# Side-chain swaps in a nanobody against an Actinomyces large secreted protein

A phenylalanine on a beta strand is the most distinctive residue at this site, a broad aromatic ring in a surface that also offers alanines, prolines and an arginine. The target is a large secreted protein from Actinomyces, possibly just one domain of it, and the binder is a nanobody. All the structures and binding effects here are computed predictions, not measurements.

Target sequence: MSGKQAAVLGIVALLLTGCAPARDPAAQTGNETYGPQVMVPRDDLVSPMVPVRWKSWRAVDDTTIEITYFAGPASCQGVHALVEQTPQAVTITLSTGALPGSGDCMAVALSTITTITLNEPLAGRQVIQGL

Starting nanobody: QVQLVESGGGLVQAGGSLRLSCAASGSLSEVIMMGWYRQAPGKERELVAAIFEEGETYYADSVKGRFTISRDNAKNTVYLQMNSLKPEDTAVYYCNFMDYIDDGGNEYALLYWGKGTPVTVSS

This is the structural model for those sequences.
């Protein structure tokens, strides 16, 4: 099983609301188990929403697409996904926003994975960056 | 250490123009996004414009057609040309750089922020 991977364009979601102006980069790099964080798309994020240019995708199975991107820590930020389909393509637009009631986010963007489930098989259609 | 310094803010009449600049000093790895945020009194900080490593740009709806983001990668400098300014554009403007790090396969980005430059648009 392998999905088509788009070239990594280095797109990183911008951190939103509640950001503290200063961060200690050493604390982020020195204290965490490395590996991507996971976000489940949701519709209740706090404005403003910030577009994300995702890095890559792969098919997990016939109806499931995994998207890799940068986003702020999942403890304070979440993702919204808009999925638009035609017979030729699936366009995926990601946006990030603050979780309801969240406090400050650290000024770091982490490797993040989101899974998109389609109502019908991808079936060779293109997966397109919605930015 | 990396420091971002904004310049070009100030007081301007409605309909006027300003050009903001933000230059980075220090060692950067690979800057993948440069952006401008603003924060008006009593409001949350919002993204105004961004330019990505491949040159693609983003603009908030409130500034499309009036603001233009550009960069000079050789100088690690980002610019915001602000035309047809409105009183609603009054805010402190902050630049932001996103510096990509690949540390032994561990990928992340560090976000650097400027101290902000005030912009006041009078009617």
């Amino acid at each position: 099983m392998s999905g088509k991977q788009a070239a990594v364009l280095g797109i990183v979601a911008l951190l939103l609301t509640g950001c503290a102006p200063a961060r200690d980069p050493a604390a982020q790099t020195g204290n965490e188990t490395y590996g991507p964080q996971v976000m489940v798309p949701r519709d209740d994020l706090v404005s403003p929403m910030v577009p994300v240019r995702w890095k890559s995708w792969r098919a997990v199975d016939d109806t499931t697409i995994e998207i890799t991107y940068f986003a702020g820590p999942a403890s304070c930020q979440g993702v919204h996904a808009l999925v638009e389909q035609t017979p030729q393509a699936v366009t995926i637009t990601l946006s990030t926003g603050a979780l309801p009631g969240s406090g400050d986010c650290m000024a770091v963007a982490l490797s993040t994975i989101t899974t998109i489930t389609l109502n019908e098989p991808l079936a060779g259609r293109q997966v397109i960056q919605g930015l | 250490q990396v420091q971002l310094v904004e310049s070009g803010g100030g007081l301007v009449q409605a309909g006027g123009s300003l050009r903001l600049s933000c230059a980075a000093s220090g060692s950067l790895s690979e800057v993948i996004m440069m952006g401008w945020y603003r924060q008006a009194p009593g409001k949350e900080r919002e993204l105004v414009a961004a330019i990505f490593e491949e040159g693609e740009t983003y603009y908030a709806d409130s500034v499309k057609g009036r603001f233009t983001i550009s960069r000079d990668n050789a100088k690690n400098t980002v610019y915001l040309q602000m035309n047809s300014l409105k009183p609603e554009d009054t805010a402190v403007y902050y630049c932001n750089f996103m510096d990509y790090i690949d540390d032994g396969g561990n990928e992340y980005a560090l976000l650097y922020w400027g101290k902000g430059t005030p912009v006041t648009v009078s009617s």

Each candidate is built from the working design, meaning the best so far, and compared with it. In the starting model, the binder's CDR3 loop forms backbone hydrogen bonds with target Ala107 and Ala109 and leans on target Phe70. CDR2 meets target Pro51, Arg53 and Leu131.

## CDR3 along the target strand

The first candidate swaps binder Tyr108 to Lys and Leu111 to Ile. The tyrosine rests on target Thr29, while the leucine touches target Ala107 and Val108 and makes the backbone bond to Ala107. Judged against the working design, the pair confers essentially no change in predicted binding and is not kept. Lys108 only grazes the target, Ile111 retains the packing without the hydrogen bond, and the shifted pose gives binder Glu54 a salt bridge to target Arg53. Losses and gains may cancel.

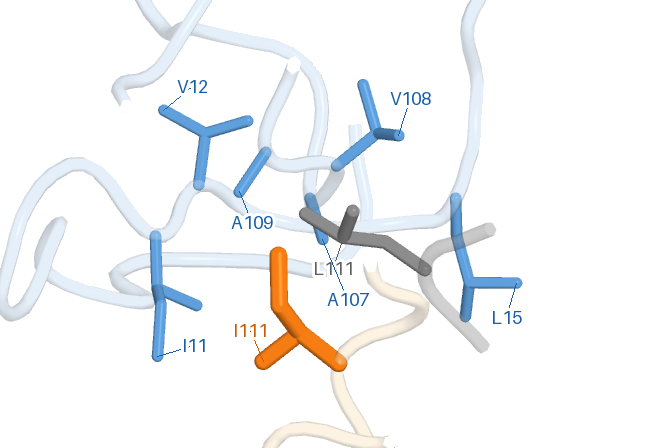
Binder Leu111 to Ile, with the old side chain gray, the new one orange, and target residues including Ala107, Val108 and Ala109 blue. Throughout, dashed lines are the polar contacts of just the one model drawn; the text counts only contacts that most of the models share.

Next, binder Tyr108 to Trp changes only the residue lying against target Thr29. Modelled in complex with the target, this variant is seemingly a weaker binder. It has no reliable placement, so contacts cannot explain the result, though the larger indole may be hard to accommodate.

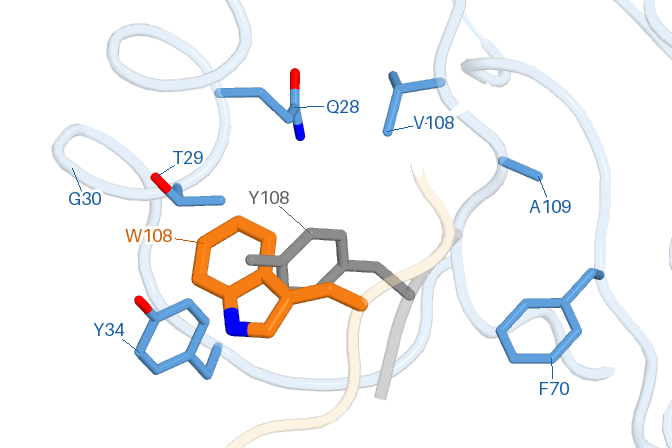
Binder Tyr108 to Trp, overlaid on the earlier pose near target Thr29, Tyr34 and Phe70.

Binder Met33 to Tyr alters a CDR1 residue with no steady target contact, and comes with Leu111 to Phe, beside target Ala107 and Val108. With these swaps, the binder's predicted hold loosens. The complex becomes uncertain, and either new ring could be responsible.

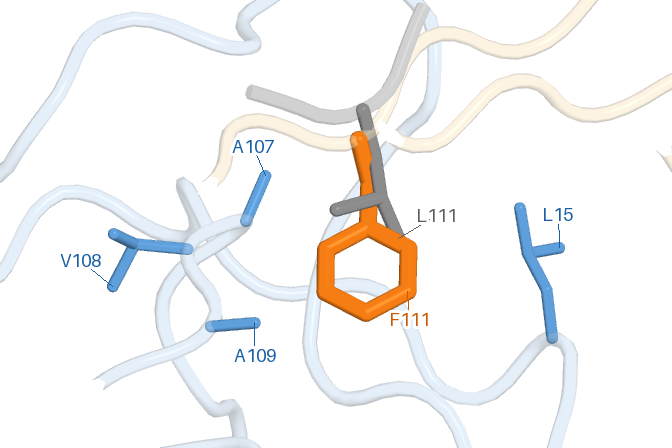
Binder Leu111 to Phe beside target Leu15, Ala107, Val108 and Ala109.

Binder Asn106 to Val replaces a polar CDR3 residue that touches target Tyr34. With the working design as the baseline, the swap raises predicted affinity and is carried forward. The pose shifts, and Val106 has no consistent target partner in this model, so direct contacts do not explain the gain. A beta-branched residue might favor a more suitable loop shape.

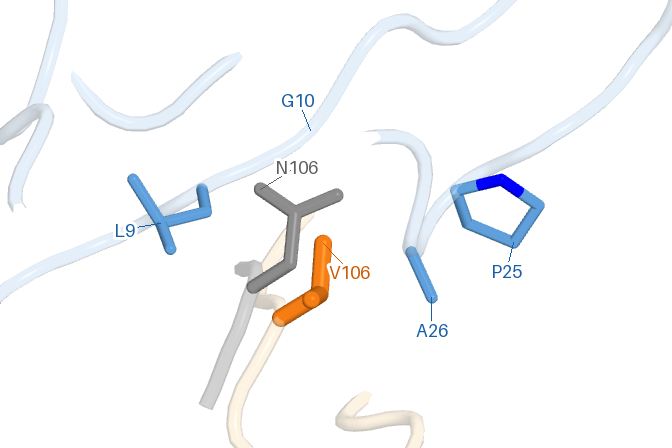
Binder Asn106 to Val, with the old binder overlaid on the new pose near target Leu9, Pro25 and Ala26.

The next candidate combines binder Tyr100 to Phe and Tyr108 to Arg. Tyr100 lies against target Phe70, and Tyr108 now sits on target Val108. Here's what the pair does to this binder: it sharply lowers predicted affinity. No dependable pose emerges. One swap removes a hydroxyl and the other trades a ring for a flexible, charged chain, and their effects cannot be separated.

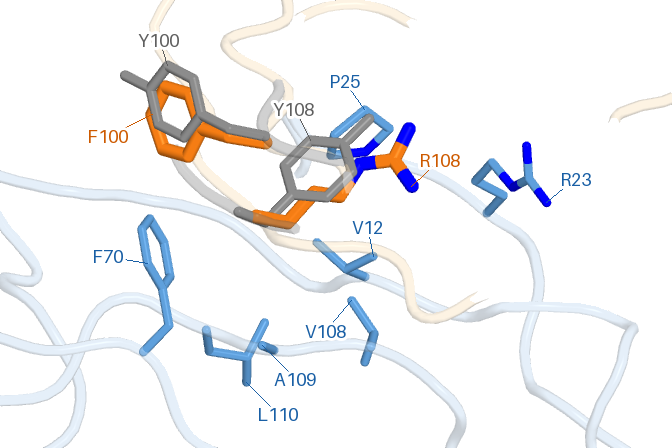
Binder Tyr100 to Phe and Tyr108 to Arg, overlaid on the earlier pose near target Phe70 and Val108.

Binder Tyr108 to Val and Ala109 to Trp change the contact with target Val108 and the residue whose backbone pairs with target Ala109. Against the working design, they confer greatly diminished binding in the prediction. The binder cannot be placed with confidence. Backbone pairing needs the chains to approach closely, which a tryptophan could obstruct, although losing the tyrosine may also matter.

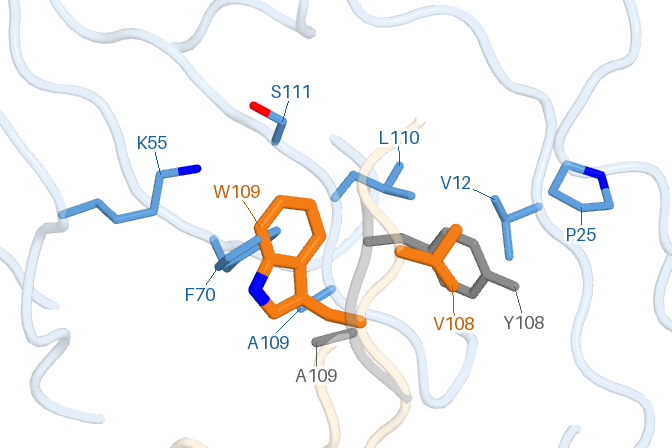
Binder Tyr108 to Val and Ala109 to Trp, overlaid on the earlier pose near target Phe70, Ala109 and Leu110.

## CDR2 at the arginine, CDR3 at the strand

In CDR2, binder Phe52 to Tyr comes with Glu54 to Gly. Phe52 rests against target Arg53 and Leu131, while Glu54 only brushes Arg53. The modelled variant is seemingly a stronger binder and becomes the working design. Tyr52 keeps both contacts and adds a hydrogen bond to the backbone of target Pro51, while a change in pose draws binder Tyr108 away from target Val108. The new hydroxyl may help, but so may glycine's freedom to adopt tight turns.

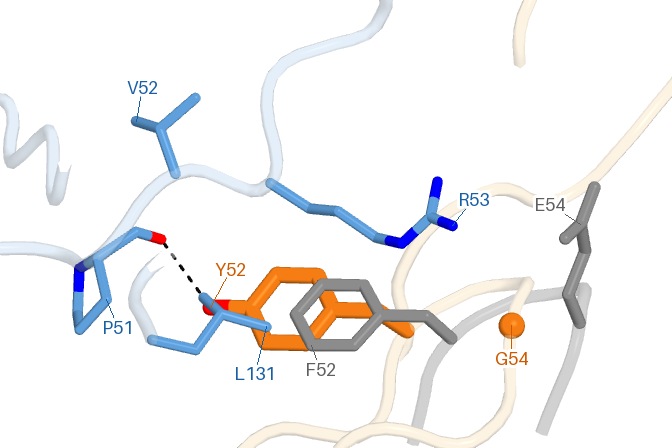
Binder Phe52 to Tyr and Glu54 to Gly beside target Pro51, Arg53 and Leu131.

Back in CDR3, binder Tyr108 to Phe accompanies Ala109 to Thr. Tyr108 now just skims target Phe70, Val108 and Ala109, and the alanine still pairs with the target backbone. With both swaps, the computed hold loosens dramatically, leaving no trustworthy pose. Threonine's branch could crowd the paired strands, though the missing tyrosine hydroxyl cannot be excluded.

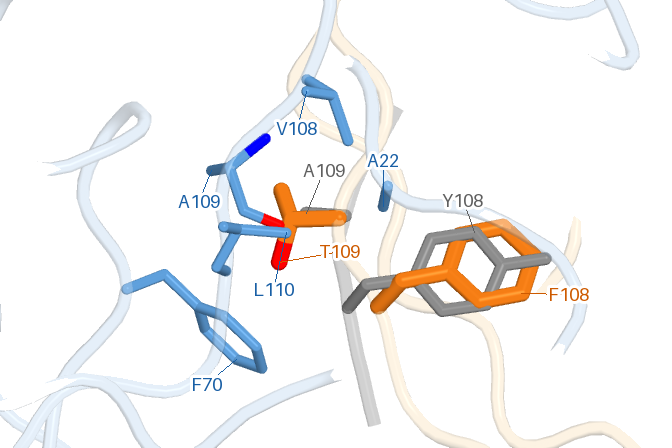
Binder Tyr108 to Phe and Ala109 to Thr, overlaid on the earlier pose near target Phe70, Val108 and Ala109.

Binder Gly54 to Glu restores the acid at a position just within reach of target Arg53, while Tyr58 to Phe alters the ring on target Pro51. Relative to the working design, the pair lowers predicted affinity. Yet Glu54 forms a salt bridge with Arg53, Phe58 stays on Pro51, and binder Tyr108 regains target Val108. These contacts do not explain the loss, a reminder that an extra salt bridge need not improve a design.

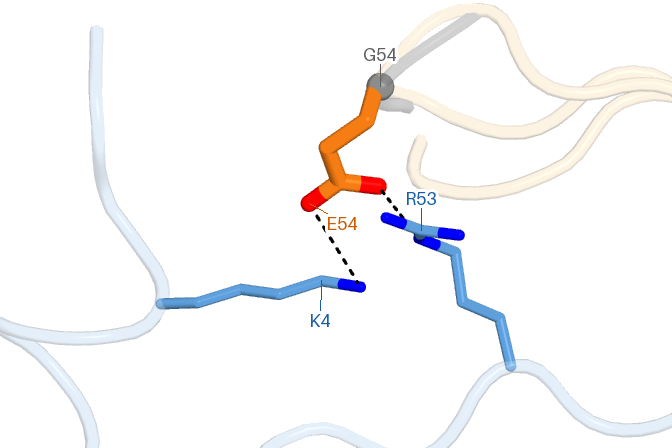
Binder Gly54 to Glu, with the old binder overlaid on the new pose near target Lys4 and Arg53.

Next come binder Met33 to Gln and Glu56 to Asp. Met33 has no stable target partner, whereas Glu56 touches target Leu131 and forms a salt bridge with target Arg53. Here's what these swaps do: they raise predicted affinity, and both are kept. Asp56 holds the bridge but leaves Leu131, and Gln33 stays out of steady contact. In the adjusted pose, binder Glu44 in the framework meets target Ser47, binder Tyr108 settles on target Val108, and binder Glu107 leaves target Phe70. The shorter acid may seat the binder better, though Gln33 could act indirectly.

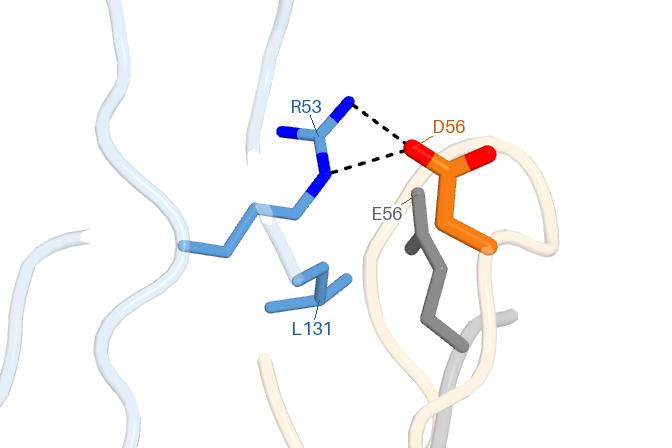
Binder Glu56 to Asp beside target Arg53 and Leu131.

## CDR3 and neighboring CDR1

Binder Tyr108 to Gly removes the side chain lying on target Val108. Judged against the working design, it confers diminished predicted binding. Gly108 makes only glancing contacts, although binder Glu107 returns to target Phe70 and gains a backbone bond to target Ser111. Since tryptophan also scores below tyrosine here, the position seems to depend on a particular fit more than on bulk alone.

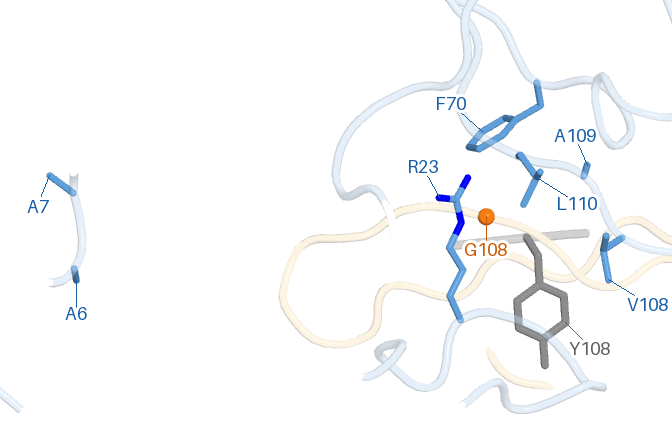
Binder Tyr108 to Gly near target Phe70, Val108, Ala109 and Leu110.

Binder Met98 to Leu is paired with Leu111 to Trp. Met98 lightly touches target Phe70 and Ala109, and Leu111 both contacts and hydrogen-bonds to target Ala107. In the modelled complex, this variant is seemingly no different as a binder, so the working design stays. Trp111 preserves both interactions and Leu98 grazes only target Ala109. Binder Leu110 gains target Val108 as binder Glu44 loses target Pro48. Position 111 may have some latitude because its hydrogen bond uses the backbone.

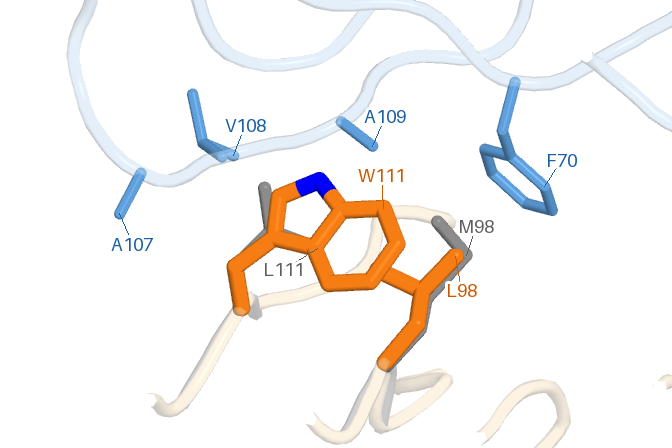
Binder Met98 to Leu and Leu111 to Trp near target Phe70, Ala107, Val108 and Ala109.

Binder Ser29 to Asn changes a CDR1 residue without a lasting target contact. With this swap, the predicted hold is about the same, and it is not adopted. Asn29 is equally unengaged, as might be expected of a polar exchange outside the interface, though the pose moves and binder Asp56 loses its packing against target Arg53.

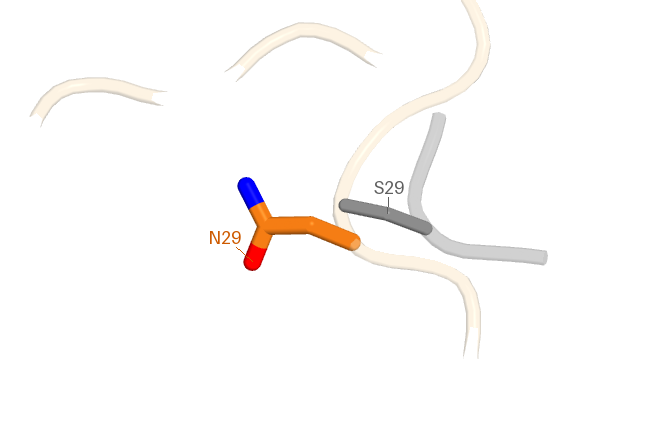
Binder Ser29 to Asn, with no target residue near enough to draw.

Binder Ala109 to Val adds two methyl groups to the residue paired with target Ala109. Taking the working design as the baseline, this steeply lowers computed affinity. The backbone bond survives and the valine touches target Phe70 and Ala109, but the binder shifts and its Asp56 no longer nestles against target Arg53. The likely cause is limited room, which also fits the candidates carrying Trp or Thr here.

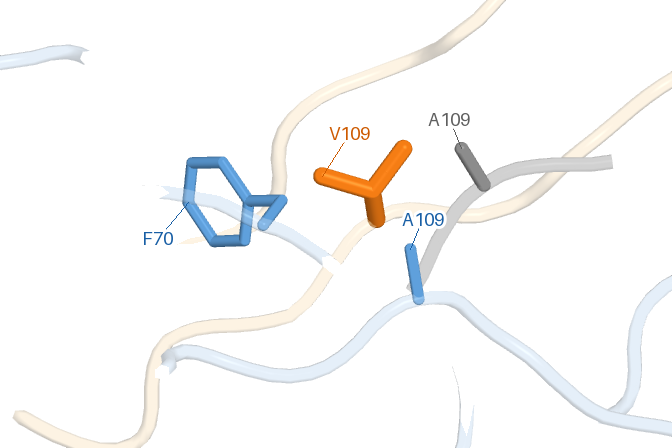
Binder Ala109 to Val beside target Phe70 and Ala109.

## CDR2 and CDR3 together

Binder Asp56 to Glu lengthens the acid bridging to target Arg53, and Leu111 to Trp enlarges the residue on target Ala107. Here's what the combination does: it lowers predicted affinity. Glu56 keeps the bridge and reaches target Leu131, and Trp111 keeps its Ala107 interactions, but binder Glu44 slips off target Ser47. Because Trp111 is tolerated alongside Leu98, the longer acid is the likelier cause.

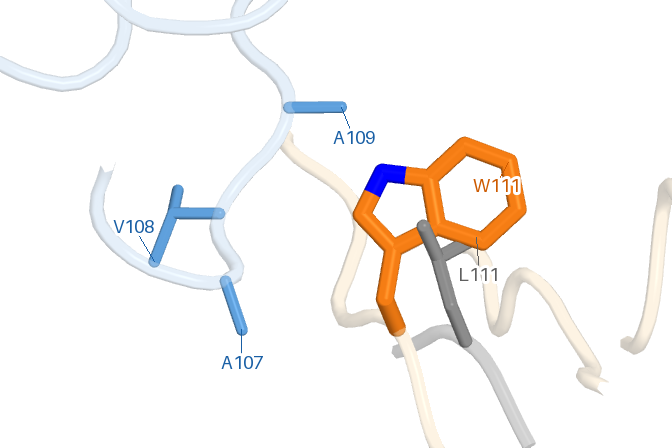
Binder Leu111 to Trp beside target Ala107, Val108 and Ala109.

Binder Tyr52 to Asp and Tyr108 to Ser replace two rings, the first on target Arg53 and Leu131 and the second on target Val108. Compared with the working design, they confer much weaker predicted binding. No convincing pose remains. Small polar groups probably cannot replace the lost packing, even with an acid placed near the arginine.

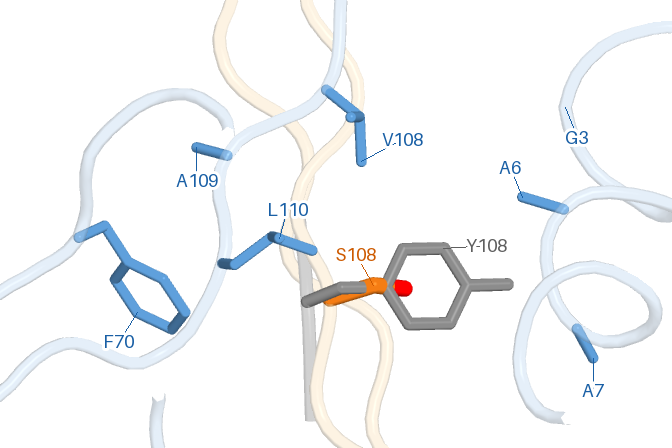
Binder Tyr108 to Ser, overlaid on the earlier pose near target Phe70, Val108 and Ala109.

Binder Tyr52 to Gln again changes the ring on target Arg53 and Leu131, this time with Gly105 to Ile at a CDR3 position lacking steady contact. As modelled, the variant is seemingly a far weaker binder, and its placement is uncertain. Losing the ring is a plausible reason, but isoleucine could also distort a turn that needs glycine.

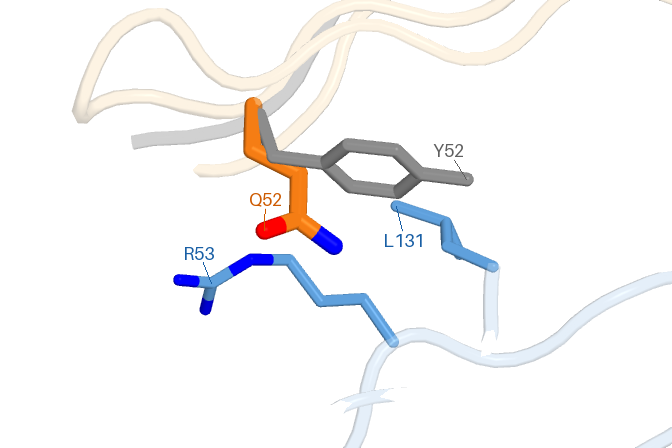
Binder Tyr52 to Gln, overlaid on the earlier pose beside target Arg53 and Leu131.

## The whole interface

The best design carries binder Met33 to Gln, Phe52 to Tyr, Glu54 to Gly, Glu56 to Asp and Asn106 to Val. It is predicted to bind far better than the start, with a confidently modelled interface.

Final nanobody: QVQLVESGGGLVQAGGSLRLSCAASGSLSEVIQMGWYRQAPGKERELVAAIYEGGDTYYADSVKGRFTISRDNAKNTVYLQMNSLKPEDTAVYYCNFMDYIDDGGVEYALLYWGKGTPVTVSS

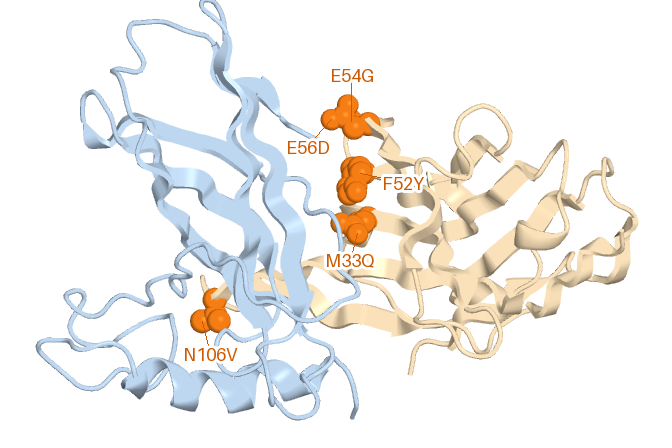
The final complex, with the target pale blue, the binder pale orange, and side chains that differ from the start as orange spheres.

In CDR3, the predictions favor close backbone pairing, binder Ala109 with target Ala109 and binder Leu111 with target Ala107. They favor keeping binder position 109 small, while 111 accepts some other hydrophobic residues. Tyrosine is the best-supported choice at binder 108, against target Val108. Binder Tyr100 and Ile32 cover target Phe70, though neither is tested alone. Valine is preferred to asparagine at binder 106 and touches target Tyr34 in the final model.

In CDR2, the predictions favor an aromatic residue at 52 against target Arg53 and Leu131, glycine at 54, a short acid at 56 bridging to Arg53, and Tyr58 on target Pro51 and Leu131. These preferences all come from paired swaps, and the Tyr52 hydrogen bond does not persist in the final model. The binder's framework extends this patch, with Glu44 on target Ser47 and Pro48 and Leu47 on target Pro51.

The predictions argue against bulk or branching at binder 109, Trp or Gly at 108, and nonaromatic polar residues at 52. They also discourage choosing a swap just because it adds a contact, since how the two loops sit together appears to matter more.